# Fitting a minibinder to ribosome-binding factor A

This site on ribosome-binding factor A from Hyphomonas neptunium mixes exposed hydrophobic side chains with open backbone and charged groups. A binder has to cover the greasy patches while compensating the polar atoms it takes away from water.

Target sequence: MARRQTPPGLPSQRQLRAGEIVRHALAEIISREDFRDPDLSNVIVTVGEVRCSPDLKHANIFVTPLGDDSEEGRKRLADALTRAKGFLRTRLGREIELKFTPELHFIADSSYDEATAIDRLLNDPRVRRDVESEG

Starting 80-residue minibinder: SEEIIRLAALYYFLKEYKETGDAELILKEAEKARPDYSPKIAKNIRQLQVLIRRGDNFDLKALYAQVKKRLAKALAKAAQ

Predicted complex (target, then binder):
């Protein structure tokens, strides 16, 4: 019986490796595919983090459209990928060497809103003075 | 068209990154170009800055392929 303890909220090395395998393969599949769905063919897809479940049977795939960071645009992309998930899972299964091909759960990634806030901080005159003063 | 200009700007920055691996060049070009770009282009450049700072190089290669394909399609459509 395994008595391994992983800190709450932190994935195992196995989950991290599986997530990276899925992310690489899925980004390549999406980049090659000529989708018929206009919500996929008319958008540039950013595949960010992929979080696998502990049993590796499920993968949460965080996506955002490059250039369209509206909530509607992010949701539209996630919904379009969800409509294509059976096709994408089949292609993924051919590309990866995992024991199971995980079920795909596409989730709108809101991390770019945070990046905009960080960019404002880096360009804030008060922040720039602090960095330059070394004090 | 503005879409072709946007895709061309993205293509240029992603191509330079793919060819040089020089993230600092892309960040410098993005900083220099901000006053001259439309709000939509400026937003795309900020998103590229985020991706570069995260170090997700595979995403950038996939983005390059997508942008290249979209630009080729837009140019072919405009030629009709």
């Amino acid at each position: 019986m395994a008595r391994r303890q992983t800190p709450p909220g932190l994935p195992s090395q196995r989950q991290l490796r599986a997530g990276e395998i899925v992310r690489h393969a899925l980004a390549e599949i999406i980049s090659r595919e000529d989708f018929r769905d206009p919500d996929l063919s008319n958008v540039i897809v950013t595949v960010g983090e992929v979080r696998c479940s502990p049993d590796l049977k499920h993968a949460n795939i965080f996506v955002t459209p490059l250039g369209d960071d509206s909530e509607e645009g992010r949701k539209r992309l996630a919904d379009a990928l969800t409509r294509a998930k059976g096709f994408l899972r089949t292609r993924l299964g051919r590309e990866i060497e995992l024991k199971f091909t995980p079920e795909l759960h596409f989730i709108a990634d809101s991390s770019y809103d945070e990046a905009t806030a960080i960019d404002r901080l880096l360009n804030d005159p008060r922040v720039r003075r602090d960095v330059e003063s070394e004090g | 068209s503005e879409e072709i200009i946007r895709l061309a700007a993205l293509y240029y920055f992603l191509k330079e990154y793919k060819e040089t691996g020089d993230a600092e060049l892309i960040l410098k070009e993005a900083e220099k170009a901000r006053p001259d770009y439309s709000p939509k282009i400026a937003k795309n450049i900020r998103q590229l800055q985020v991706l570069i700072r995260r170090g997700d190089n595979f995403d950038l290669k996939a983005l390059y392929a997508q942008v290249k394909k979209r630009l080729a399609k837009a140019l072919a459509k405009a030629a009709q």

All structures and outcomes here are computed predictions, and real binding may differ.

## Helix 4 and its surroundings

The first variant changes binder asparagine 57, which has no stable target contact, to glutamine. The predicted effect on binding is neutral, so the start remains the running best. The binder shifts, and its Gln57 meets target Gly48 and hydrogen-bonds to the Glu49 backbone, but losses elsewhere may cancel this.

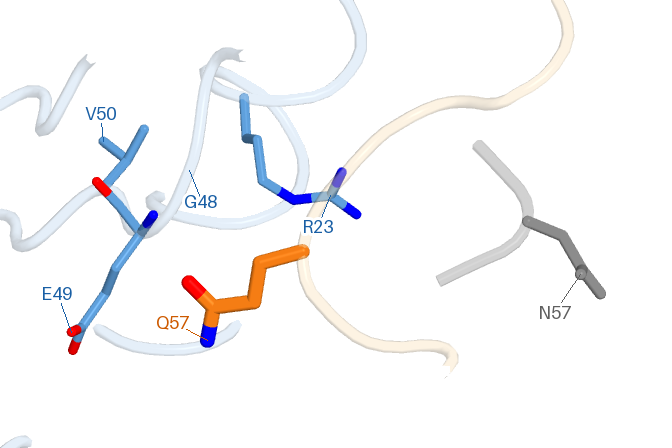
Asparagine 57 (gray, old binder overlaid on the new pose) to glutamine (orange), with target Arg23, Gly48, Glu49 and Val50 in blue. The close-ups each come from a single predicted structure, whose polar contacts are dashed; the description keeps to bonds found in a majority of the models.

Next is arginine 70 to tyrosine. The arginine lies along target Asn42 to Ile44, bonding to the Asn42 backbone. Here the mutation raises predicted affinity and is kept. In a shifted pose, the ring covers target Ser41 to Ile44 and bonds to the Leu40 backbone. A broad, largely nonpolar side chain probably suits this loop.

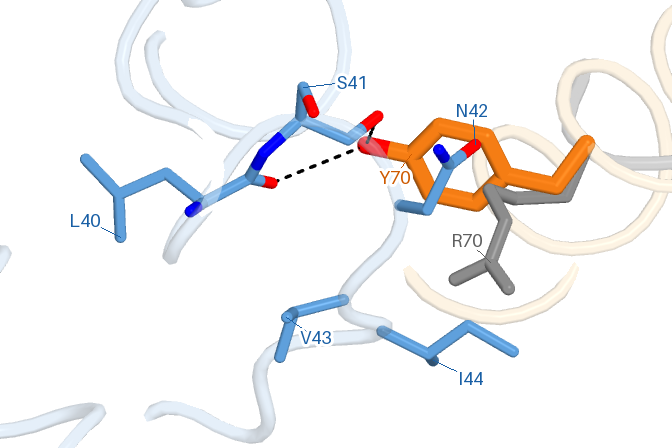
Arginine 70 to tyrosine, beside target Leu40 to Ile44.

Lysine 40 to glutamate, asparagine 57 to glutamine and leucine 63 to isoleucine come together. The lysine grazes target Gly67, the leucine grazes Ile44 to Thr46, and the asparagine is free. The prediction flags an affinity gain, and all three carry forward. Only the isoleucine makes steady contact, with target Ile44. Its branching may fit better, though its contribution is not isolated.

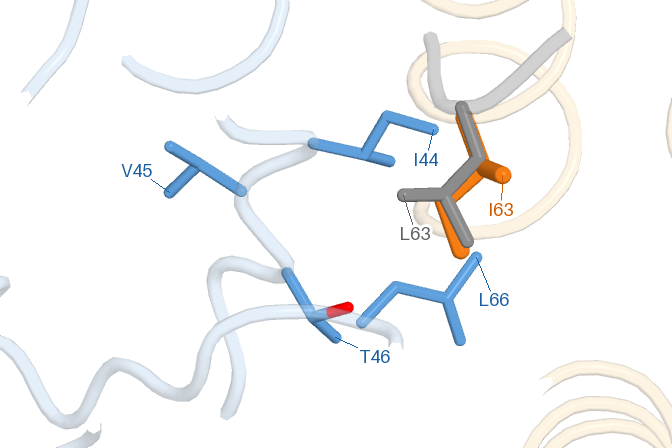
Leucine 63 to isoleucine, with target Ile44, Val45, Thr46 and Leu66.

## Around target Arg23 and His24

This variant changes leucine 48 to valine, phenylalanine 58 to asparagine and alanine 65 to histidine. The leucine rests on target Leu66, the phenylalanine on His24 and Ala27, and the alanine brushes Ser31. The computed binding verdict is unfavorable. The new residues keep these contacts except Ala27, and binder Leu10 leaves target Leu66. Reduced hydrophobic cover may be responsible.

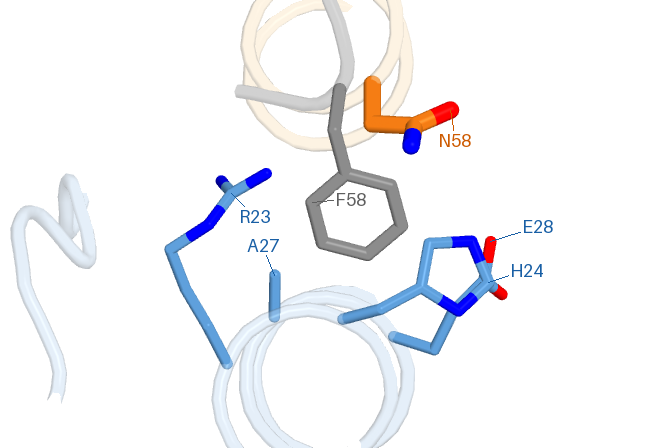
Phenylalanine 58 to asparagine, with target Arg23, His24, Ala27 and Glu28.

Aspartate 56 to glycine alters a binder loop residue that skims target Arg23. The variant is modelled as neither stronger nor weaker and is set aside. Glycine makes only faint contact. A new salt bridge from binder Arg54 to target Asp109 perhaps offsets packing lost at target Tyr112 and Thr116.

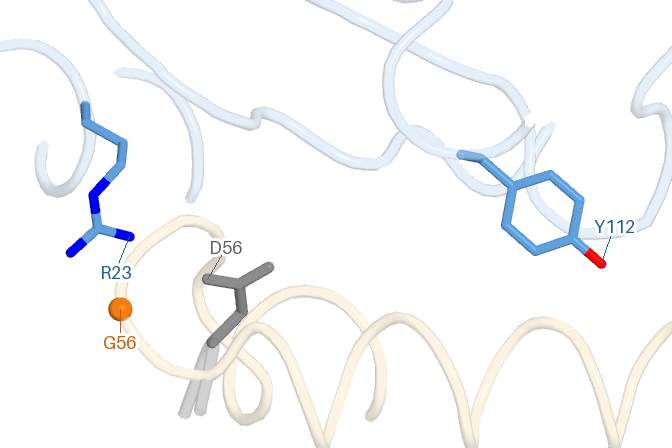
Aspartate 56 to glycine, with target Arg23 and Tyr112.

Glutamine 49 to tyrosine accompanies phenylalanine 58 to glycine and aspartate 59 to tryptophan. The originals respectively brush target Asp119, cover His24 and Ala27, and form a salt bridge with Arg23. The expected grip is looser than before. Tryptophan spreads across target Arg23, Leu26, Ala27, Thr46 and Val47, while the other two make no lasting contact. Its packing apparently cannot repay the lost ring and charge pair.

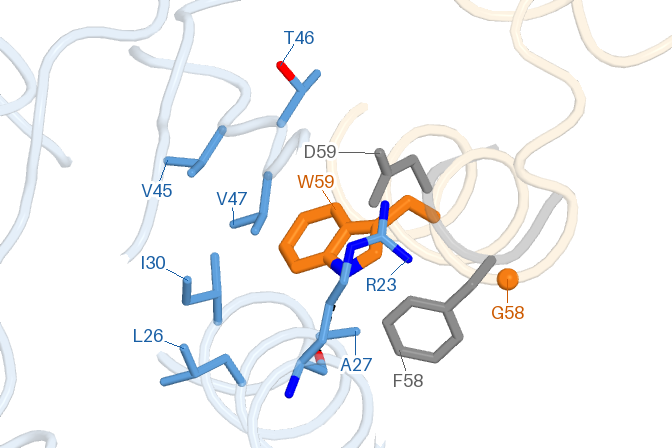
Aspartate 59 to tryptophan and phenylalanine 58 to glycine, near target Arg23, Leu26, Ala27, Thr46 and Val47.

## The target loops at Gly67 and Ile44

Asparagine 44 to isoleucine replaces a binder residue lightly touching target Leu66 and Gly67. The predicted effect is strongly unfavorable for binding. No reliable pose emerges, so contacts cannot explain the loss.

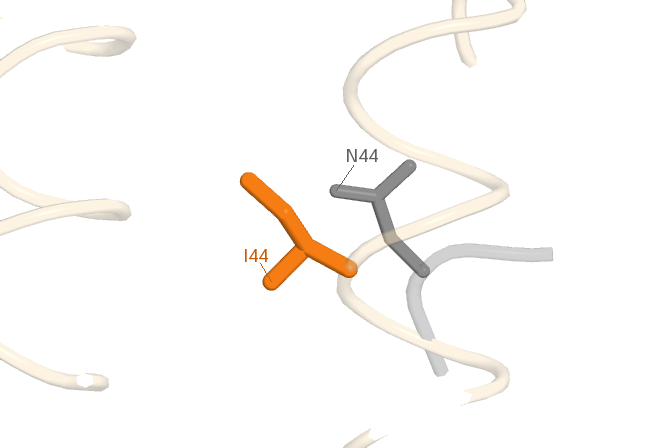
Asparagine 44 to isoleucine, old binder overlaid on the new pose, with no target residue close enough to draw.

Tyrosine 70 to isoleucine removes a ring that contacts target Ser41, Asn42 and Ile44 and bonds to the Leu40 and Ser41 backbone. This leaves predicted affinity about unchanged, and tyrosine stays. Isoleucine sits against target Asn42 to Ile44 without those bonds, suggesting that nonpolar packing matters most here.

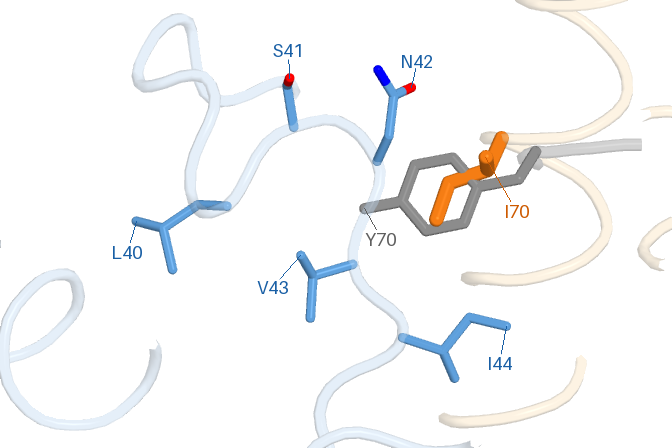
Tyrosine 70 to isoleucine, beside target Leu40 to Ile44.

The next variant combines lysine 43 to tryptophan, glutamine 66 to tryptophan and lysine 69 to arginine. The originals respectively pair with target Asp69, bond to the Val45 backbone, and bond to the Ser31 and Glu33 backbone. The prediction flags a large affinity loss, with no trustworthy pose. Two bulky rings replacing polar anchors are a plausible cause.

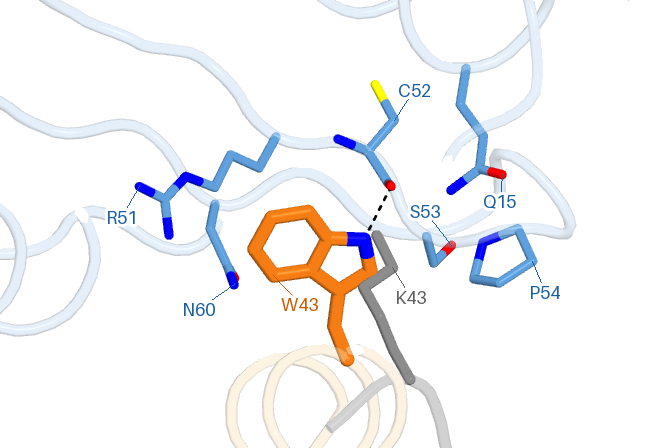
Lysine 43 to tryptophan, old binder overlaid on the new pose, with target Gln15, Arg51 to Pro54 and Asn60.

Tyrosine 70 to glutamine again replaces the ring lying along target Leu40 to Ile44. The modelled verdict on binding is unfavorable. Glutamine bonds to the target Ser41 and Val43 backbone but packs only against Asn42, so hydrogen bonds seem a poor substitute for nonpolar surface.

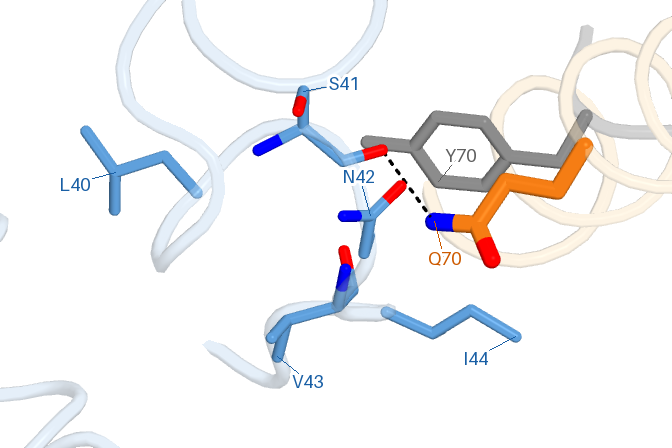
Tyrosine 70 to glutamine, beside target Leu40 to Ile44.

## Helix 2 and the contact helices

Alanine 30 to methionine changes a helix 2 position with no steady target contact. The variant is predicted to be a much stronger binder and becomes the running best. Methionine makes no steady contact either, although binder Lys43 and Gln47 gain contacts with target Gly67. It may adjust packing within the binder, but the contacts do not explain so large a gain.

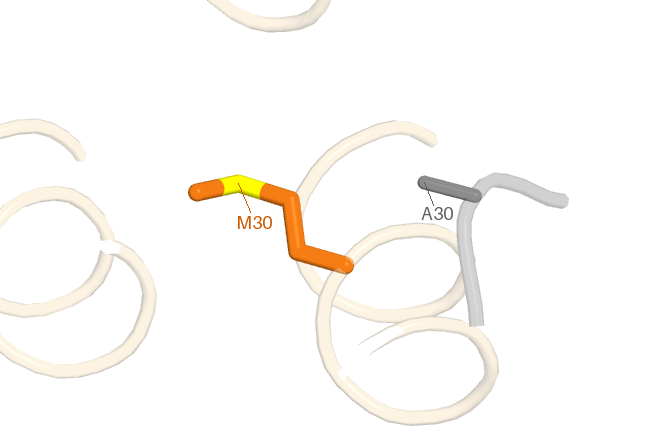
Alanine 30 to methionine, old binder overlaid on the new pose, with no target residue close enough to draw.

Tyrosine 70 to arginine restores the starting residue where the ring now covers target Ser41 to Ile44. The computed grip is far looser. Arginine bonds to the target Leu40, Ser41 and Val43 backbone yet packs only against Ser41, again suggesting a preference for nonpolar cover.

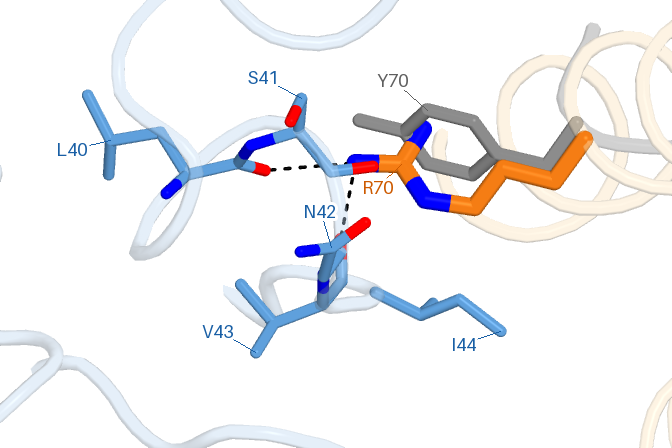
Tyrosine 70 to arginine, beside target Leu40 to Ile44.

Glutamine 47 to threonine comes with valine 50 to leucine and lysine 69 to glutamate. The glutamine bonds to target Gly67 and Asp69 and, like the valine, touches Tyr112. The lysine bonds to the target Ile30, Ser31 and Glu33 backbone. The expected effect on binding is strongly unfavorable, and the binder cannot be placed with confidence. Threonine may be too short, and glutamate cannot donate hydrogen bonds to carbonyls.

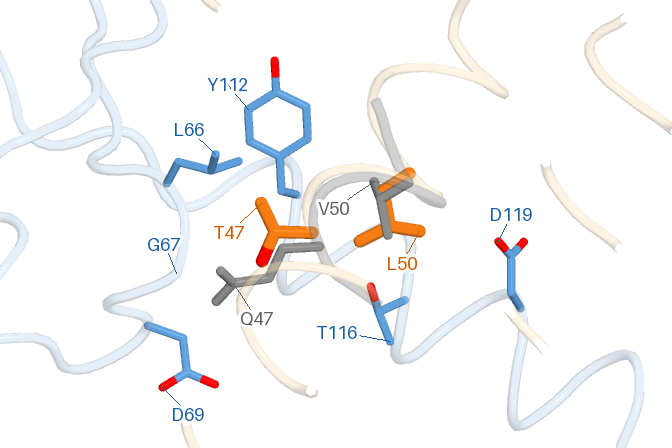
Glutamine 47 to threonine and valine 50 to leucine, near target Gly67, Asp69, Tyr112 and Thr116.

## Across the face of helices 3 and 4

Aspartate 56 to glutamine joins alanine 62 to phenylalanine and lysine 73 to arginine. The aspartate pairs with target Arg23, the alanine skims Ala27 and Ser31, and the lysine pairs with Asp34. Together they sharply lower predicted affinity. Glutamine makes only a hydrogen bond to target Arg23, arginine keeps the Asp34 bridge, and phenylalanine meets His24, Ala27, Glu28 and Ser31. The added bulk may displace helix 3, which loses contacts with target Gly67 and Asp69.

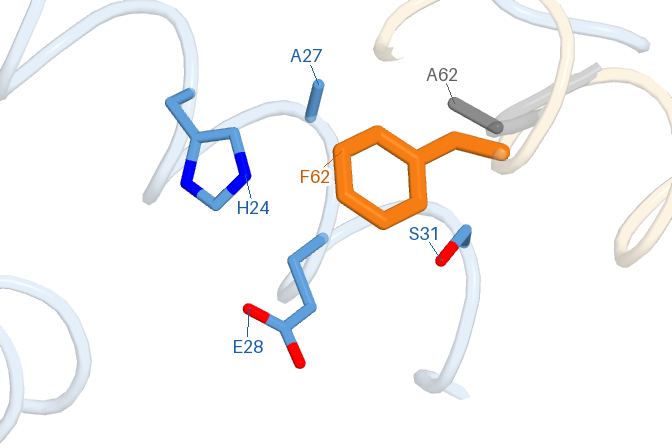
Alanine 62 to phenylalanine, with target His24, Ala27, Glu28 and Ser31.

Asparagine 44 to serine shortens the side chain grazing target Leu66 and Gly67. The predicted binding verdict is unfavorable. Serine bonds to the target Gly67 backbone, while binder Lys43 loses its own bond there and its salt bridge to target Asp69. Since isoleucine also fares worse, asparagine's size and polarity may help position its neighbors.

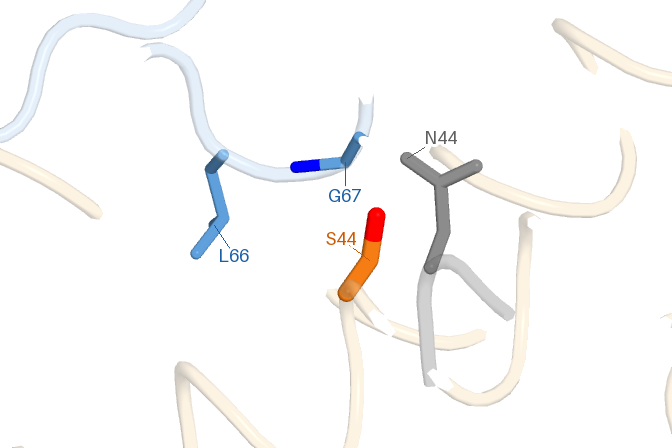
Asparagine 44 to serine, with target Leu66 and Gly67.

Another variant changes phenylalanine 58 to glutamate, leucine 60 to phenylalanine and alanine 65 to glutamate. The original ring rests on target His24, the leucine has no steady target partner, and the alanine brushes Ser31. It is modelled as a far weaker binder. Binder Glu58 hydrogen-bonds to target His24, the other two gain nothing, and contacts with target Leu66 and Gly67 are lost. Removing the ring may contribute, but the mutations cannot be separated.

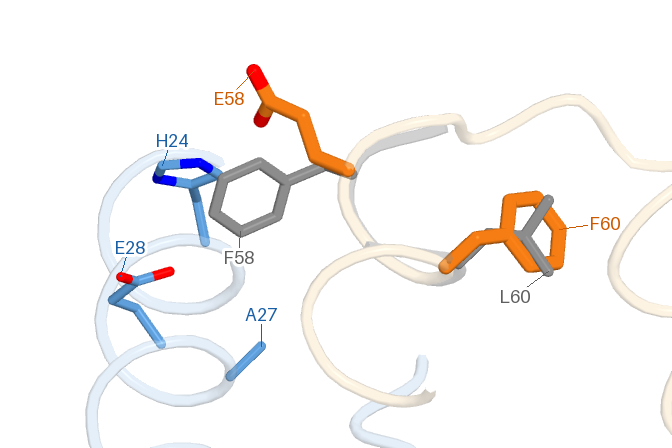
Phenylalanine 58 to glutamate and leucine 60 to phenylalanine, with target His24, Ala27 and Glu28.

Isoleucine 63 to asparagine replaces a side chain resting on target Ile44. The expected grip is far looser than before. Asparagine still touches target Ile44 and bonds to Thr46, but helix 3 loses hydrogen bonds to target Gly67 and Asp69. Burying an amide here probably costs more than the new bond returns.

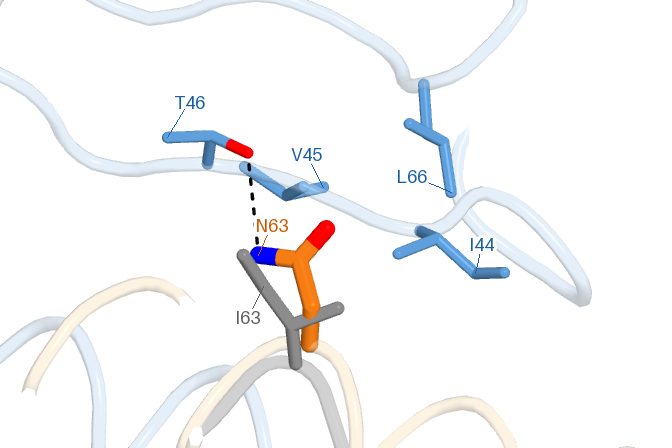
Isoleucine 63 to asparagine, with target Ile44, Val45, Thr46 and Leu66.

## The whole interface

The overall best carries alanine 30 to methionine, lysine 40 to glutamate, asparagine 57 to glutamine, leucine 63 to isoleucine and arginine 70 to tyrosine. Its predicted binding is far better than the start's, and its interface is confidently modelled.

Final sequence: SEEIIRLAALYYFLKEYKETGDAELILKEMEKARPDYSPEIAKNIRQLQVLIRRGDQFDLKAIYAQVKKYLAKALAKAAQ

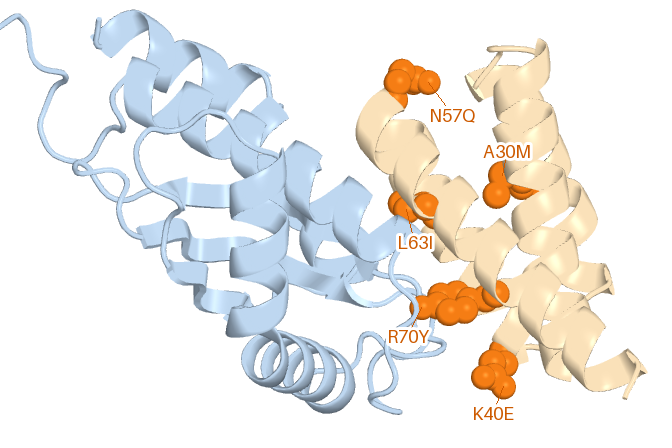
The final complex, target pale blue and binder pale orange, with mutated side chains as orange spheres.

The predictions favor nonpolar cover around target Ile44, with isoleucine at binder position 63 and tyrosine or isoleucine at 70. They also favor binder Asn44 beside the target Gly67 loop, and binder Met30 away from the interface.

Other preferences are less certain because they rest on combined mutations. The favored design keeps binder Lys43 and Gln47 as donors to target Gly67 and Asp69, and binder Gln66 and Lys69 as partners for exposed backbone. It has an aromatic residue at binder position 58, a small one at 62, an acid at 59 facing target Arg23, and a base at 73 facing target Asp34.

The predictions argue against trading nonpolar packing at binder positions 63 and 70 for hydrogen bonds and, more tentatively, against replacing polar anchors with bulky rings.